Substitutions in a nanobody directed at an Actinomycetes PH domain-containing protein

The target was a PH domain-containing protein from Actinomycetes.

Target sequence: MISWLRRALARLGGGVPLPEGFDGALDAEERVLASAASARGALVATNRGLWVPGESGARRIGWHLLNRAVWRDGVLVLTEAEEYRRVDGAVLLRDLPRRRFRLDRSGRLPDVVHARVTGSIKSTQYRELSVGGARFVRRRVPGVDGTVLQVRPDRETDEDALAEYAREVARRLEREEHGVG

Starting nanobody, numbered sequentially rather than by an antibody scheme: EVQLVESGGGVVQPGGSLRLSCAASGFTISSRPMYWYRQAAGIERELIASIAPGGITTYVDSVKGRFTISRDNSENTMYLQMNSLRAEDTGLYYCAADKDGGLFDPDEKAFYYWGQGTLVTVSS

Predicted structure:
Amino acid sequence: MISWLRRALARLGGGVPLPEGFDGALDAEERVLASAASARGALVATNRGLWVPGESGARRIGWHLLNRAVWRDGVLVLTEAEEYRRVDGAVLLRDLPRRRFRLDRSGRLPDVVHARVTGSIKSTQYRELSVGGARFVRRRVPGVDGTVLQVRPDRETDEDALAEYAREVARRLEREEHGVG
Amino acid sequence: EVQLVESGGGVVQPGGSLRLSCAASGFTISSRPMYWYRQAAGIERELIASIAPGGITTYVDSVKGRFTISRDNSENTMYLQMNSLRAEDTGLYYCAADKDGGLFDPDEKAFYYWGQGTLVTVSS
Repeated sequence: MISWLRRALARLGGGVPLPEGFDGALDAEERVLASAASARGALVATNRGLWVPGESGARRIGWHLLNRAVWRDGVLVLTEAEEYRRVDGAVLLRDLPRRRFRLDRSGRLPDVVHARVTGSIKSTQYRELSVGGARFVRRRVPGVDGTVLQVRPDRETDEDALAEYAREVARRLEREEHGVG
Repeated sequence: EVQLVESGGGVVQPGGSLRLSCAASGFTISSRPMYWYRQAAGIERELIASIAPGGITTYVDSVKGRFTISRDNSENTMYLQMNSLRAEDTGLYYCAADKDGGLFDPDEKAFYYWGQGTLVTVSS
């Protein structure tokens, strides 16, 4: 009796309820960490990403695809990235237009967003090329073992030269991770 | 005006400990995420630890379990306790804060206020 009650109370104290009207379809192993309401719908942070209102209902942005989030004066401003080009072992990212969400009661959401985005970064390095340069970021992908090599070019960068260089970087990192001589 | 001033660096033997301080002025350190970065010779600055306004901390794998970020809001000061130091921990250590109160962007150094750094040398 007492042991089961103690366990039940611990579970109740750890749960985070879903916001009313949230229409996202969580994965089976997806856990809600924090949520906050906005005028356009709820933001819901999980172990898999940040659910935001979209044109066709809630959609999830993986933590590895958030490049920046700003929390200031009750407004969350997000910079999502998209994968626009793939090369062997790496993906090129570009920033999408910023989105702004005024949050009525933010709770733990800003802290969780910060922790999850920063926690997705395994390493980051900048590389200069003959024209421009790019940032190379190893990111943990939620729900997947291992990392992805993301490449964020500067505006002036020659992307064909970058793609060729990124393949070389990816091969080098793969050897280092797997110890192949 | 915003200022960040690091202190506590020095020379230490492998296995030793140091505690770095970052004194902030011009803002309240709990009002935005705070960061520690380090820069080894020939390498750009790398993020090593962060603390969110609500106190959630993050660490890169190479320092997890050895370094502890913390803050003292009454002194408006952030700390980095570094234990079990290794030769590869040698470098210039910077504290940083996002100018906008941002939650993170490892590529946007221009969006941060930076200290001038404090040198840590781990050598026999």

All structures and effects on binding were computed, not measured.

1. The first step applied P53N/G102P/F104Y to the starting design, the initial baseline. P53 in CDR2 grazed target D111; in CDR3, G102 grazed target A69, V70 and W71, and F104 packed against target V117, T118 and I121. Predicted binding of the variant was far weaker than that of the baseline, which was retained. No reliable pose emerged. Proline may have restricted a loop that relied on glycine's flexibility, but its effect could not be separated from the others.

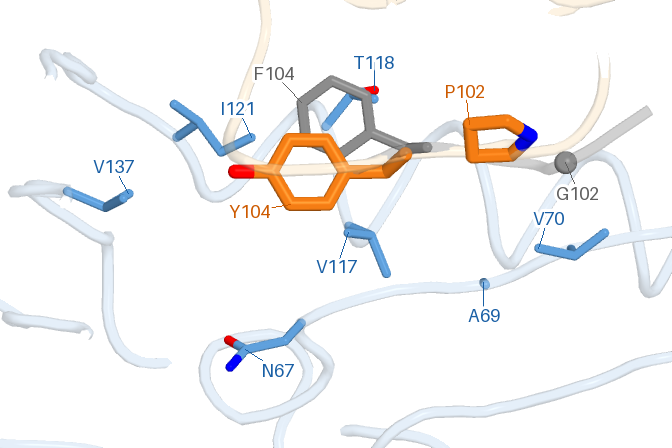
F104Y and G102P near target A69, V70, V117, T118 and I121, with old side chains gray, new ones orange and target residues blue. Only one of the repeated predictions is pictured each time, with dashes for its possible hydrogen bonds; the text follows the consensus of the predictions, so the two can differ.

2. P53R was examined next, replacing the CDR2 proline that lightly touched target D111. Modelled binding was essentially unaffected, and proline stayed. R53 formed a salt bridge with target D111, but despite other added contacts, the binder lost backbone hydrogen bonds to target D111 and W71 and a salt bridge to target R68. Gains and losses probably cancelled.

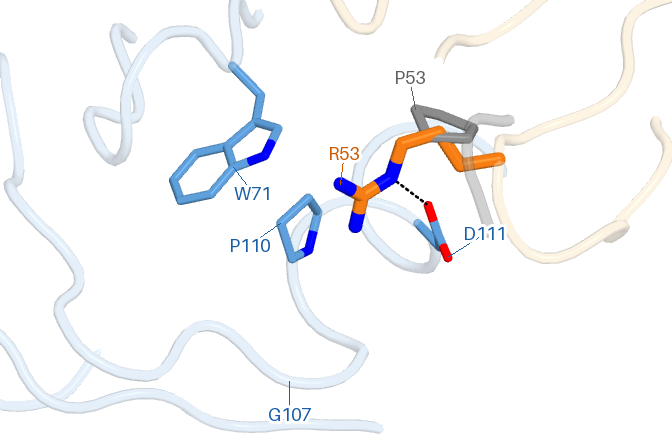
P53R beside target W71, P110 and D111.

3. S50L/T58I/L103I altered CDR2 and CDR3. S50 had skimmed target H114 and T118, and T58 had rested on target A115 and T118. L103 had packed against target A69, W71, V113 and H114, with a backbone hydrogen bond to A69. The substitutions made predicted binding far weaker and were discarded. The variant could not be placed with confidence, leaving no contacts to explain the result.

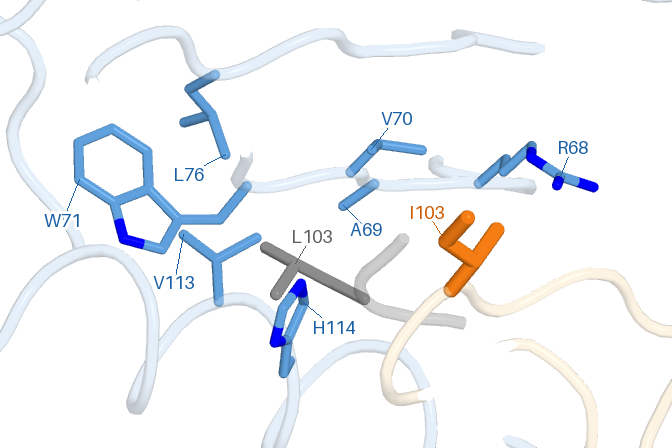
L103I among target A69, W71, V113 and H114.

4. L103E/D107S changed the CDR3 leucine lying between the target's A69 strand and H114 helix, and the CDR3 aspartate salt-bridged to target R135 and R152. Predicted affinity was reduced, and the baseline stood. E103 lay against target R68 and V70, forming a salt bridge with R68, while S107 touched target V137 and hydrogen-bonded to R152. Binder Y35 lost its hydrogen bond to target H114. A carboxylate may have been a poor replacement for leucine's nonpolar packing, although D107S could have contributed.

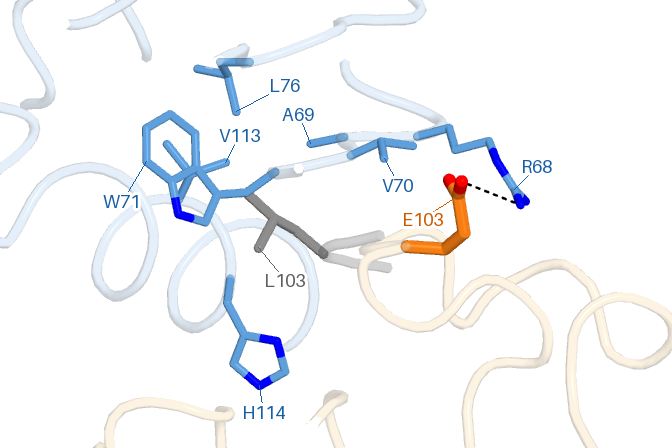
L103E with target R68, A69, V70, W71 and H114.

5. S50R/L103P replaced the CDR2 serine near target H114 and T118 and the CDR3 leucine whose backbone paired with target A69. This variant was predicted to bind far more weakly than the baseline and was dropped. Its pose was uncertain. Proline lacks the amide hydrogen used in strand pairing, and arginine needs much more room than serine, so either could have been responsible.

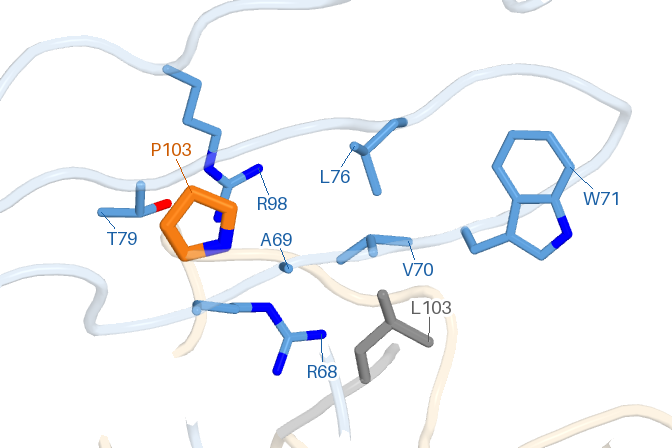
L103P, with the variant laid onto the earlier design's pose, near target R68, A69, V70 and W71.

6. D107W was examined alone, removing the CDR3 carboxylate that paired with target R135 and R152. Modelled binding was enhanced, and the variant became the baseline. W107 packed against target N67, L93, R135, V137, Q150 and R152, hydrogen-bonding to N67 and, through its backbone, to R135. Binder E108 took up a salt bridge with target R152. This patch apparently suited a longer, uncharged side chain able to lie along the arginines, despite their positive charge.

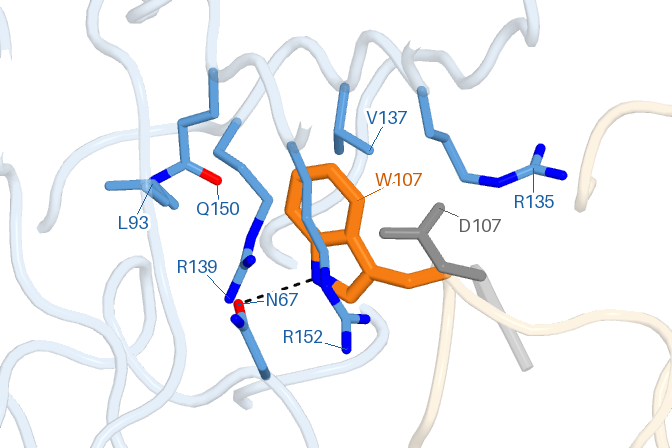
D107W among target N67, L93, R135, V137, Q150 and R152.

7. L103F/F104M changed adjacent CDR3 residues whose backbones both bonded to target A69 in the new baseline. L103 had contacted target A69, W71, P110, V113 and H114, and F104 had contacted target N67, V117, T118 and I121. The pair made predicted binding stronger and was carried forward. F103 kept its backbone bond and lay against target N67, R68, A69, H114 and V117, whereas M104 only brushed target T118 and I121. Moving the aromatic ring one position earlier may have improved the fit between strand and helix, but neither substitution was tested alone.

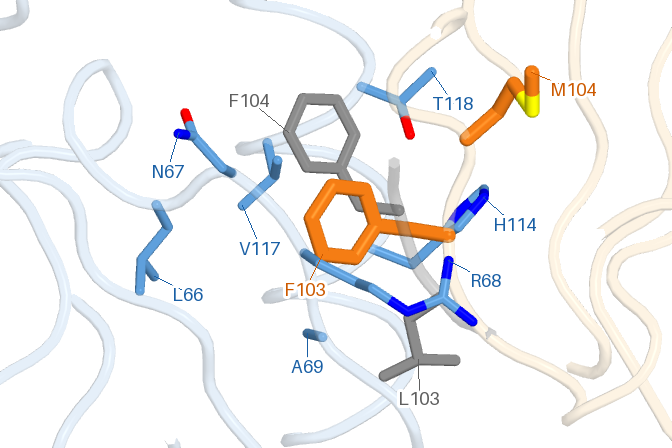
L103F and F104M with target N67, R68, A69, H114, V117 and T118.

8. A52L/F103Y/D105L followed. A52 in CDR2 had packed against target D111 and H114; in CDR3, F103 had spanned target A69 and H114, and D105 had formed a salt bridge with target R152. Computed affinity was greatly reduced, and none was kept. L52 retained alanine's partners, Y103 lacked the backbone bond to target A69, and L105 touched target N67 and R68 without a salt bridge. The missing polar interactions plausibly contributed, though no single substitution could be blamed.

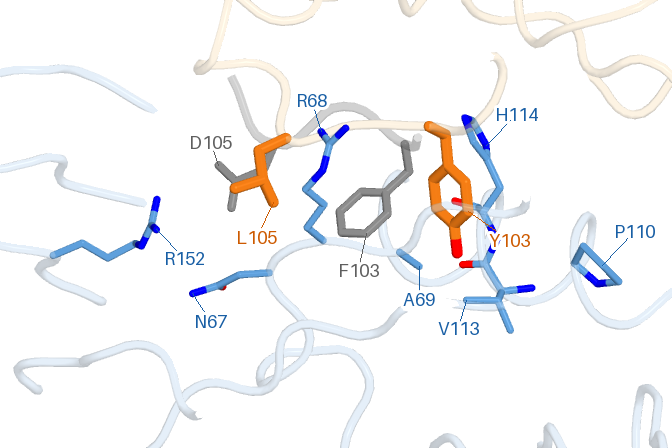
F103Y and D105L near target N67, R68, A69, H114 and R152.

9. A52S/P53V/G102I combined changes in CDR2 and CDR3. A52 had rested on target D111 and H114, while P53 had made only marginal contact with target D111, as had G102 with target A69 and V70. Predicted binding was stronger than that of the baseline, and all three were adopted. S52 and the V53 backbone hydrogen-bonded to target D111. I102 paired with the backbone of target W71 and packed against W71 and H114. Binder F103 shifted onto target V70 and binder D100 onto target R72, while binder D98 and D100 lost their salt bridges to target R68. Together, the new hydrogen bonds and nonpolar packing probably outweighed those losses.

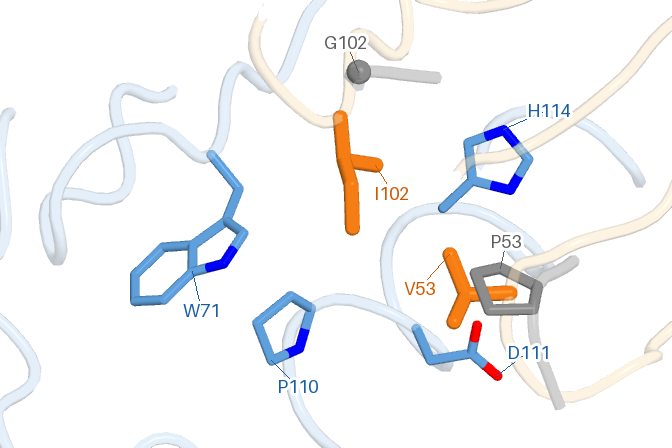
G102I and P53V, with the old binder laid onto the new pose, beside target W71, P110, D111 and H114.

10. S50H was examined at the CDR2 serine that scarcely reached target H114 and T118. Modelled binding was diminished, so serine stayed. H50 packed against both residues and hydrogen-bonded to H114, but binder T58 lost contact with target A115. The larger side chain may have disturbed how CDR2 sat on the helix, consistent with the earlier variants carrying leucine or arginine here.

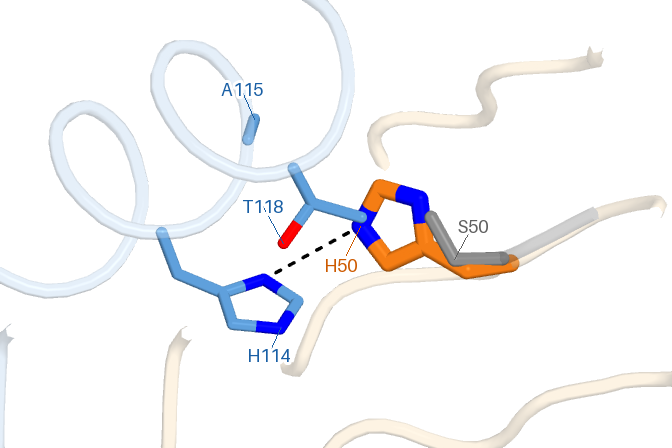
S50H beside target H114, A115 and T118.

11. P33Q replaced the CDR1 proline resting on target H114. It made predicted binding far weaker and was rejected. Q33 still packed against target H114 and added a hydrogen bond to it, so the contacts did not explain the loss. Proline's compact, rigid ring may have helped to shape the loop.

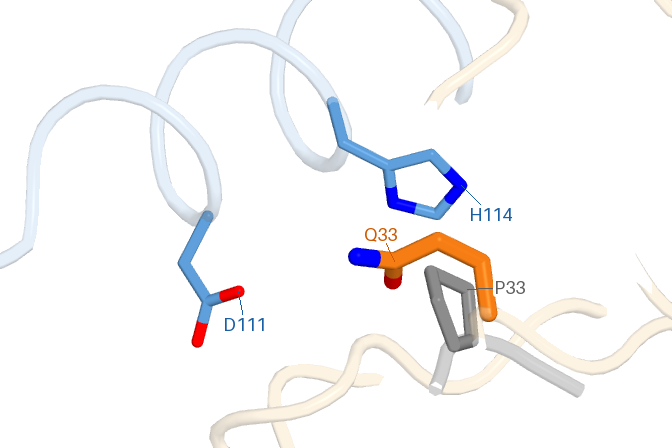
P33Q near target D111 and H114.

12. W107Q replaced the CDR3 tryptophan, which now lay against target I121, R135, V137 and R152. Expected affinity was about unchanged, and tryptophan was retained. Q107 contacted target T124 and R135 and hydrogen-bonded to R135. An aromatic ring therefore seemed unnecessary, since another fairly long, neutral side chain served about as well.

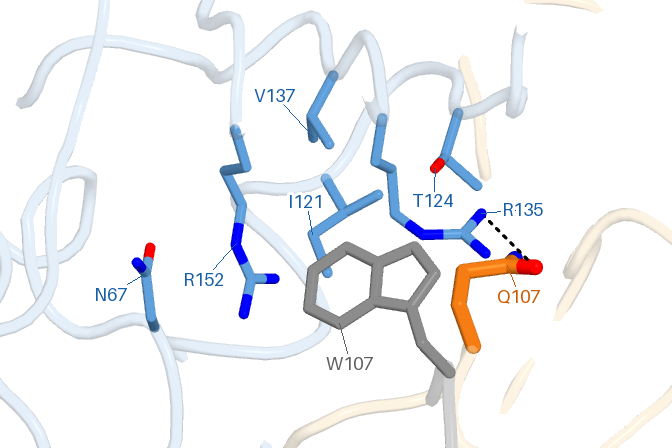
W107Q among target I121, T124, R135, V137 and R152.

13. T58D/D100S changed a CDR2 threonine packed against target A115 and G119 and a CDR3 aspartate lying against target R72. The variant's computed binding was weaker than that of the baseline, and it was set aside. D58 kept only the contact with target G119, and S100 hardly reached target R72. A charge may have been unfavorable against this small nonpolar part of the helix, although this step alone could not separate the substitutions.

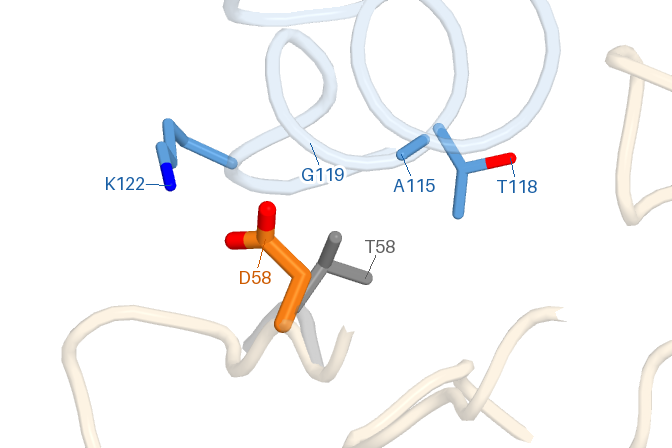
T58D with target A115, T118, G119 and K122.

14. T58F/F103P/D105S was examined next. T58 in CDR2 had contacted target A115 and G119; in CDR3, F103 had rested on target V70, and D105 had been salt-bridged to target R68. Modelled binding was sharply diminished, and the baseline stood. F58 touched only target G119, while P103 and S105 merely grazed target A69 and N67, respectively. CDR3 had probably loosened from the target strand, though the bulk of F58 may also have mattered.

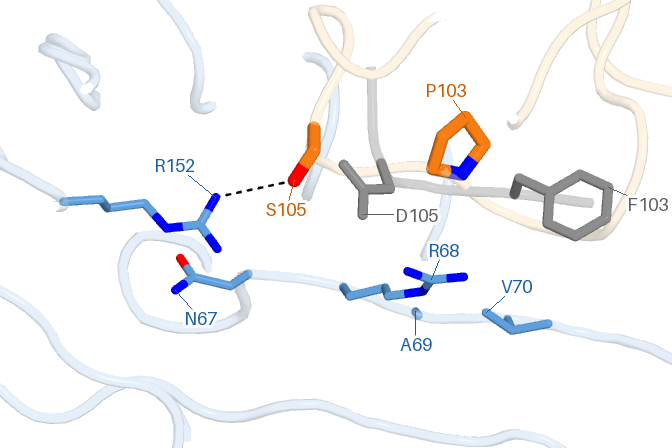
F103P and D105S near target N67, R68, A69 and V70.

15. T58Q placed a longer neutral side chain at the CDR2 position facing target A115 and G119. It made predicted binding no different to any clear degree and was not adopted. Q58 kept those contacts and hydrogen-bonded to the backbone of target A115, while binder D100 lost its packing against target R72. The position seemed to tolerate a polar, uncharged residue that preserved contact with the helix.

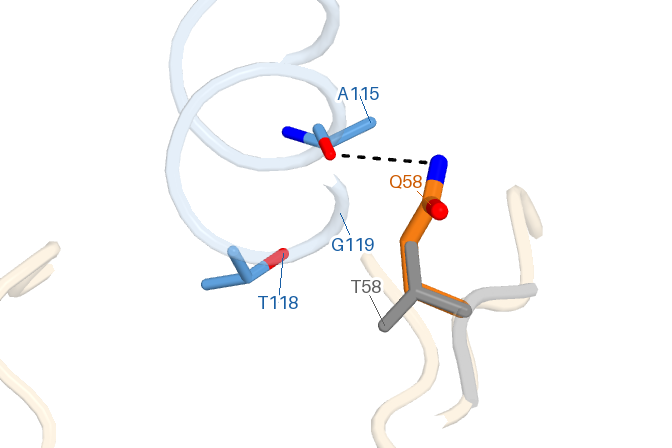
T58Q beside target A115, T118 and G119.

16. S52M/G54R enlarged two CDR2 residues that hydrogen-bonded to target D111, G54 doing so through its backbone. Predicted affinity was greatly reduced, and the pair was discarded. M52 packed against target D111 and H114 without serine's hydrogen bond. R54 kept its backbone bond and added one to the backbone of target G107, but binder V53 no longer bonded to target D111. Bulky side chains probably distorted this turn, though their separate effects were unknown.

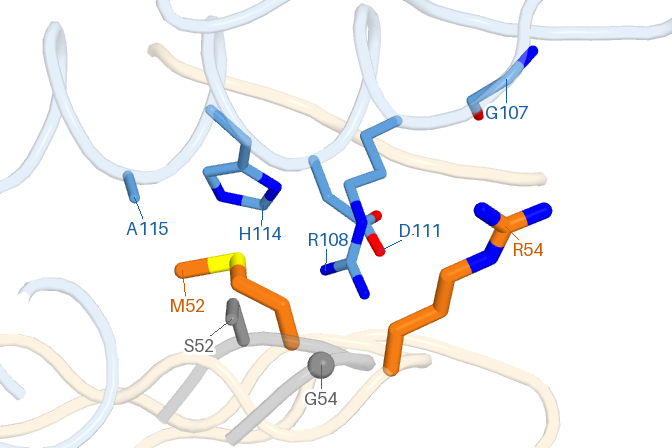
G54R and S52M with target G107, D111 and H114.

17. D100S alone replaced the CDR3 aspartate lying against target R72. Predicted binding was on par with that of the baseline, which was retained. S100 formed a backbone hydrogen bond to target R72, and the negative charge appeared dispensable. This pointed to T58D as the likelier cause of the loss in step 13.

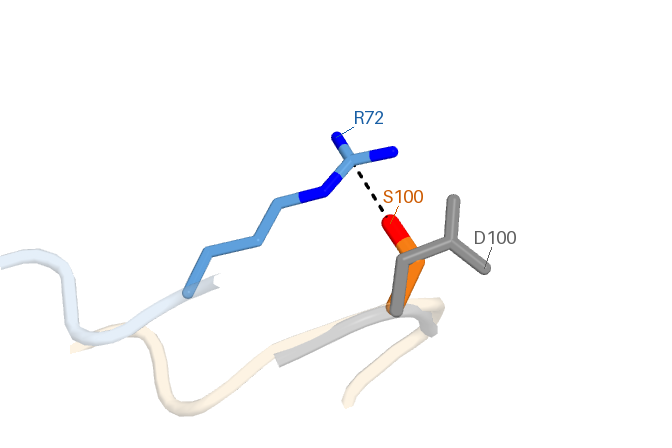
D100S beside target R72.

The best design overall came from step 9 and carried A52S/P53V/G102I/L103F/F104M/D107W. Its interface was modelled with confidence, and its predicted binding was far stronger than that of the starting nanobody.

Final sequence: EVQLVESGGGVVQPGGSLRLSCAASGFTISSRPMYWYRQAAGIERELIASISVGGITTYVDSVKGRFTISRDNSENTMYLQMNSLRAEDTGLYYCAADKDGIFMDPWEKAFYYWGQGTLVTVSS

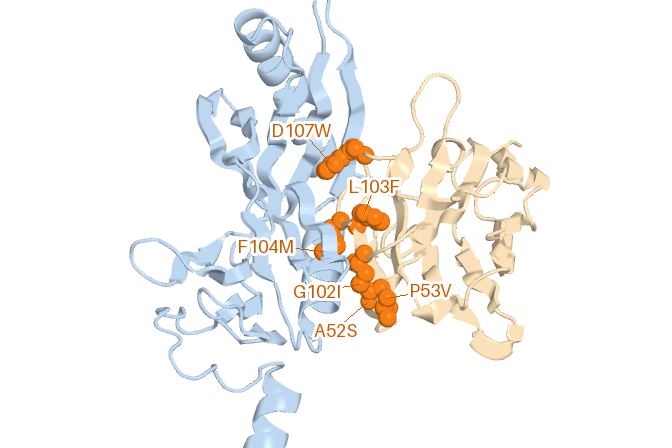
The whole final complex, with the target pale blue, the binder pale orange and the side chains that differ from the start as orange spheres.

Taken together, the predictions favored a CDR3 that paired its backbone with target A69 and W71 and presented hydrophobic side chains at positions 102 to 104. In the best design, I102 lay against target W71 and H114, F103 against target V70, and M104 against target V117. Binder D105 supplied a salt bridge to target R68. Position 107, beside target R135 and R152, favored a long neutral side chain, with tryptophan and glutamine about equal.

Along the target helix, the predictions favored compact binder residues: proline at 33 and serine at 50 near target H114, and an S52, V53 and G54 turn hydrogen-bonded to target D111. Position 58 accepted threonine or glutamine against target A115 and G119. The predictions argued against glutamine at 33, histidine at 50 and probably aspartate at 58. On the weaker evidence of combined substitutions, they also disfavored bulk at 52 or 54, proline at 102 or 103, glutamate at 103 and removal of D105. An added hydrogen bond or salt bridge was not in itself enough to improve predicted binding.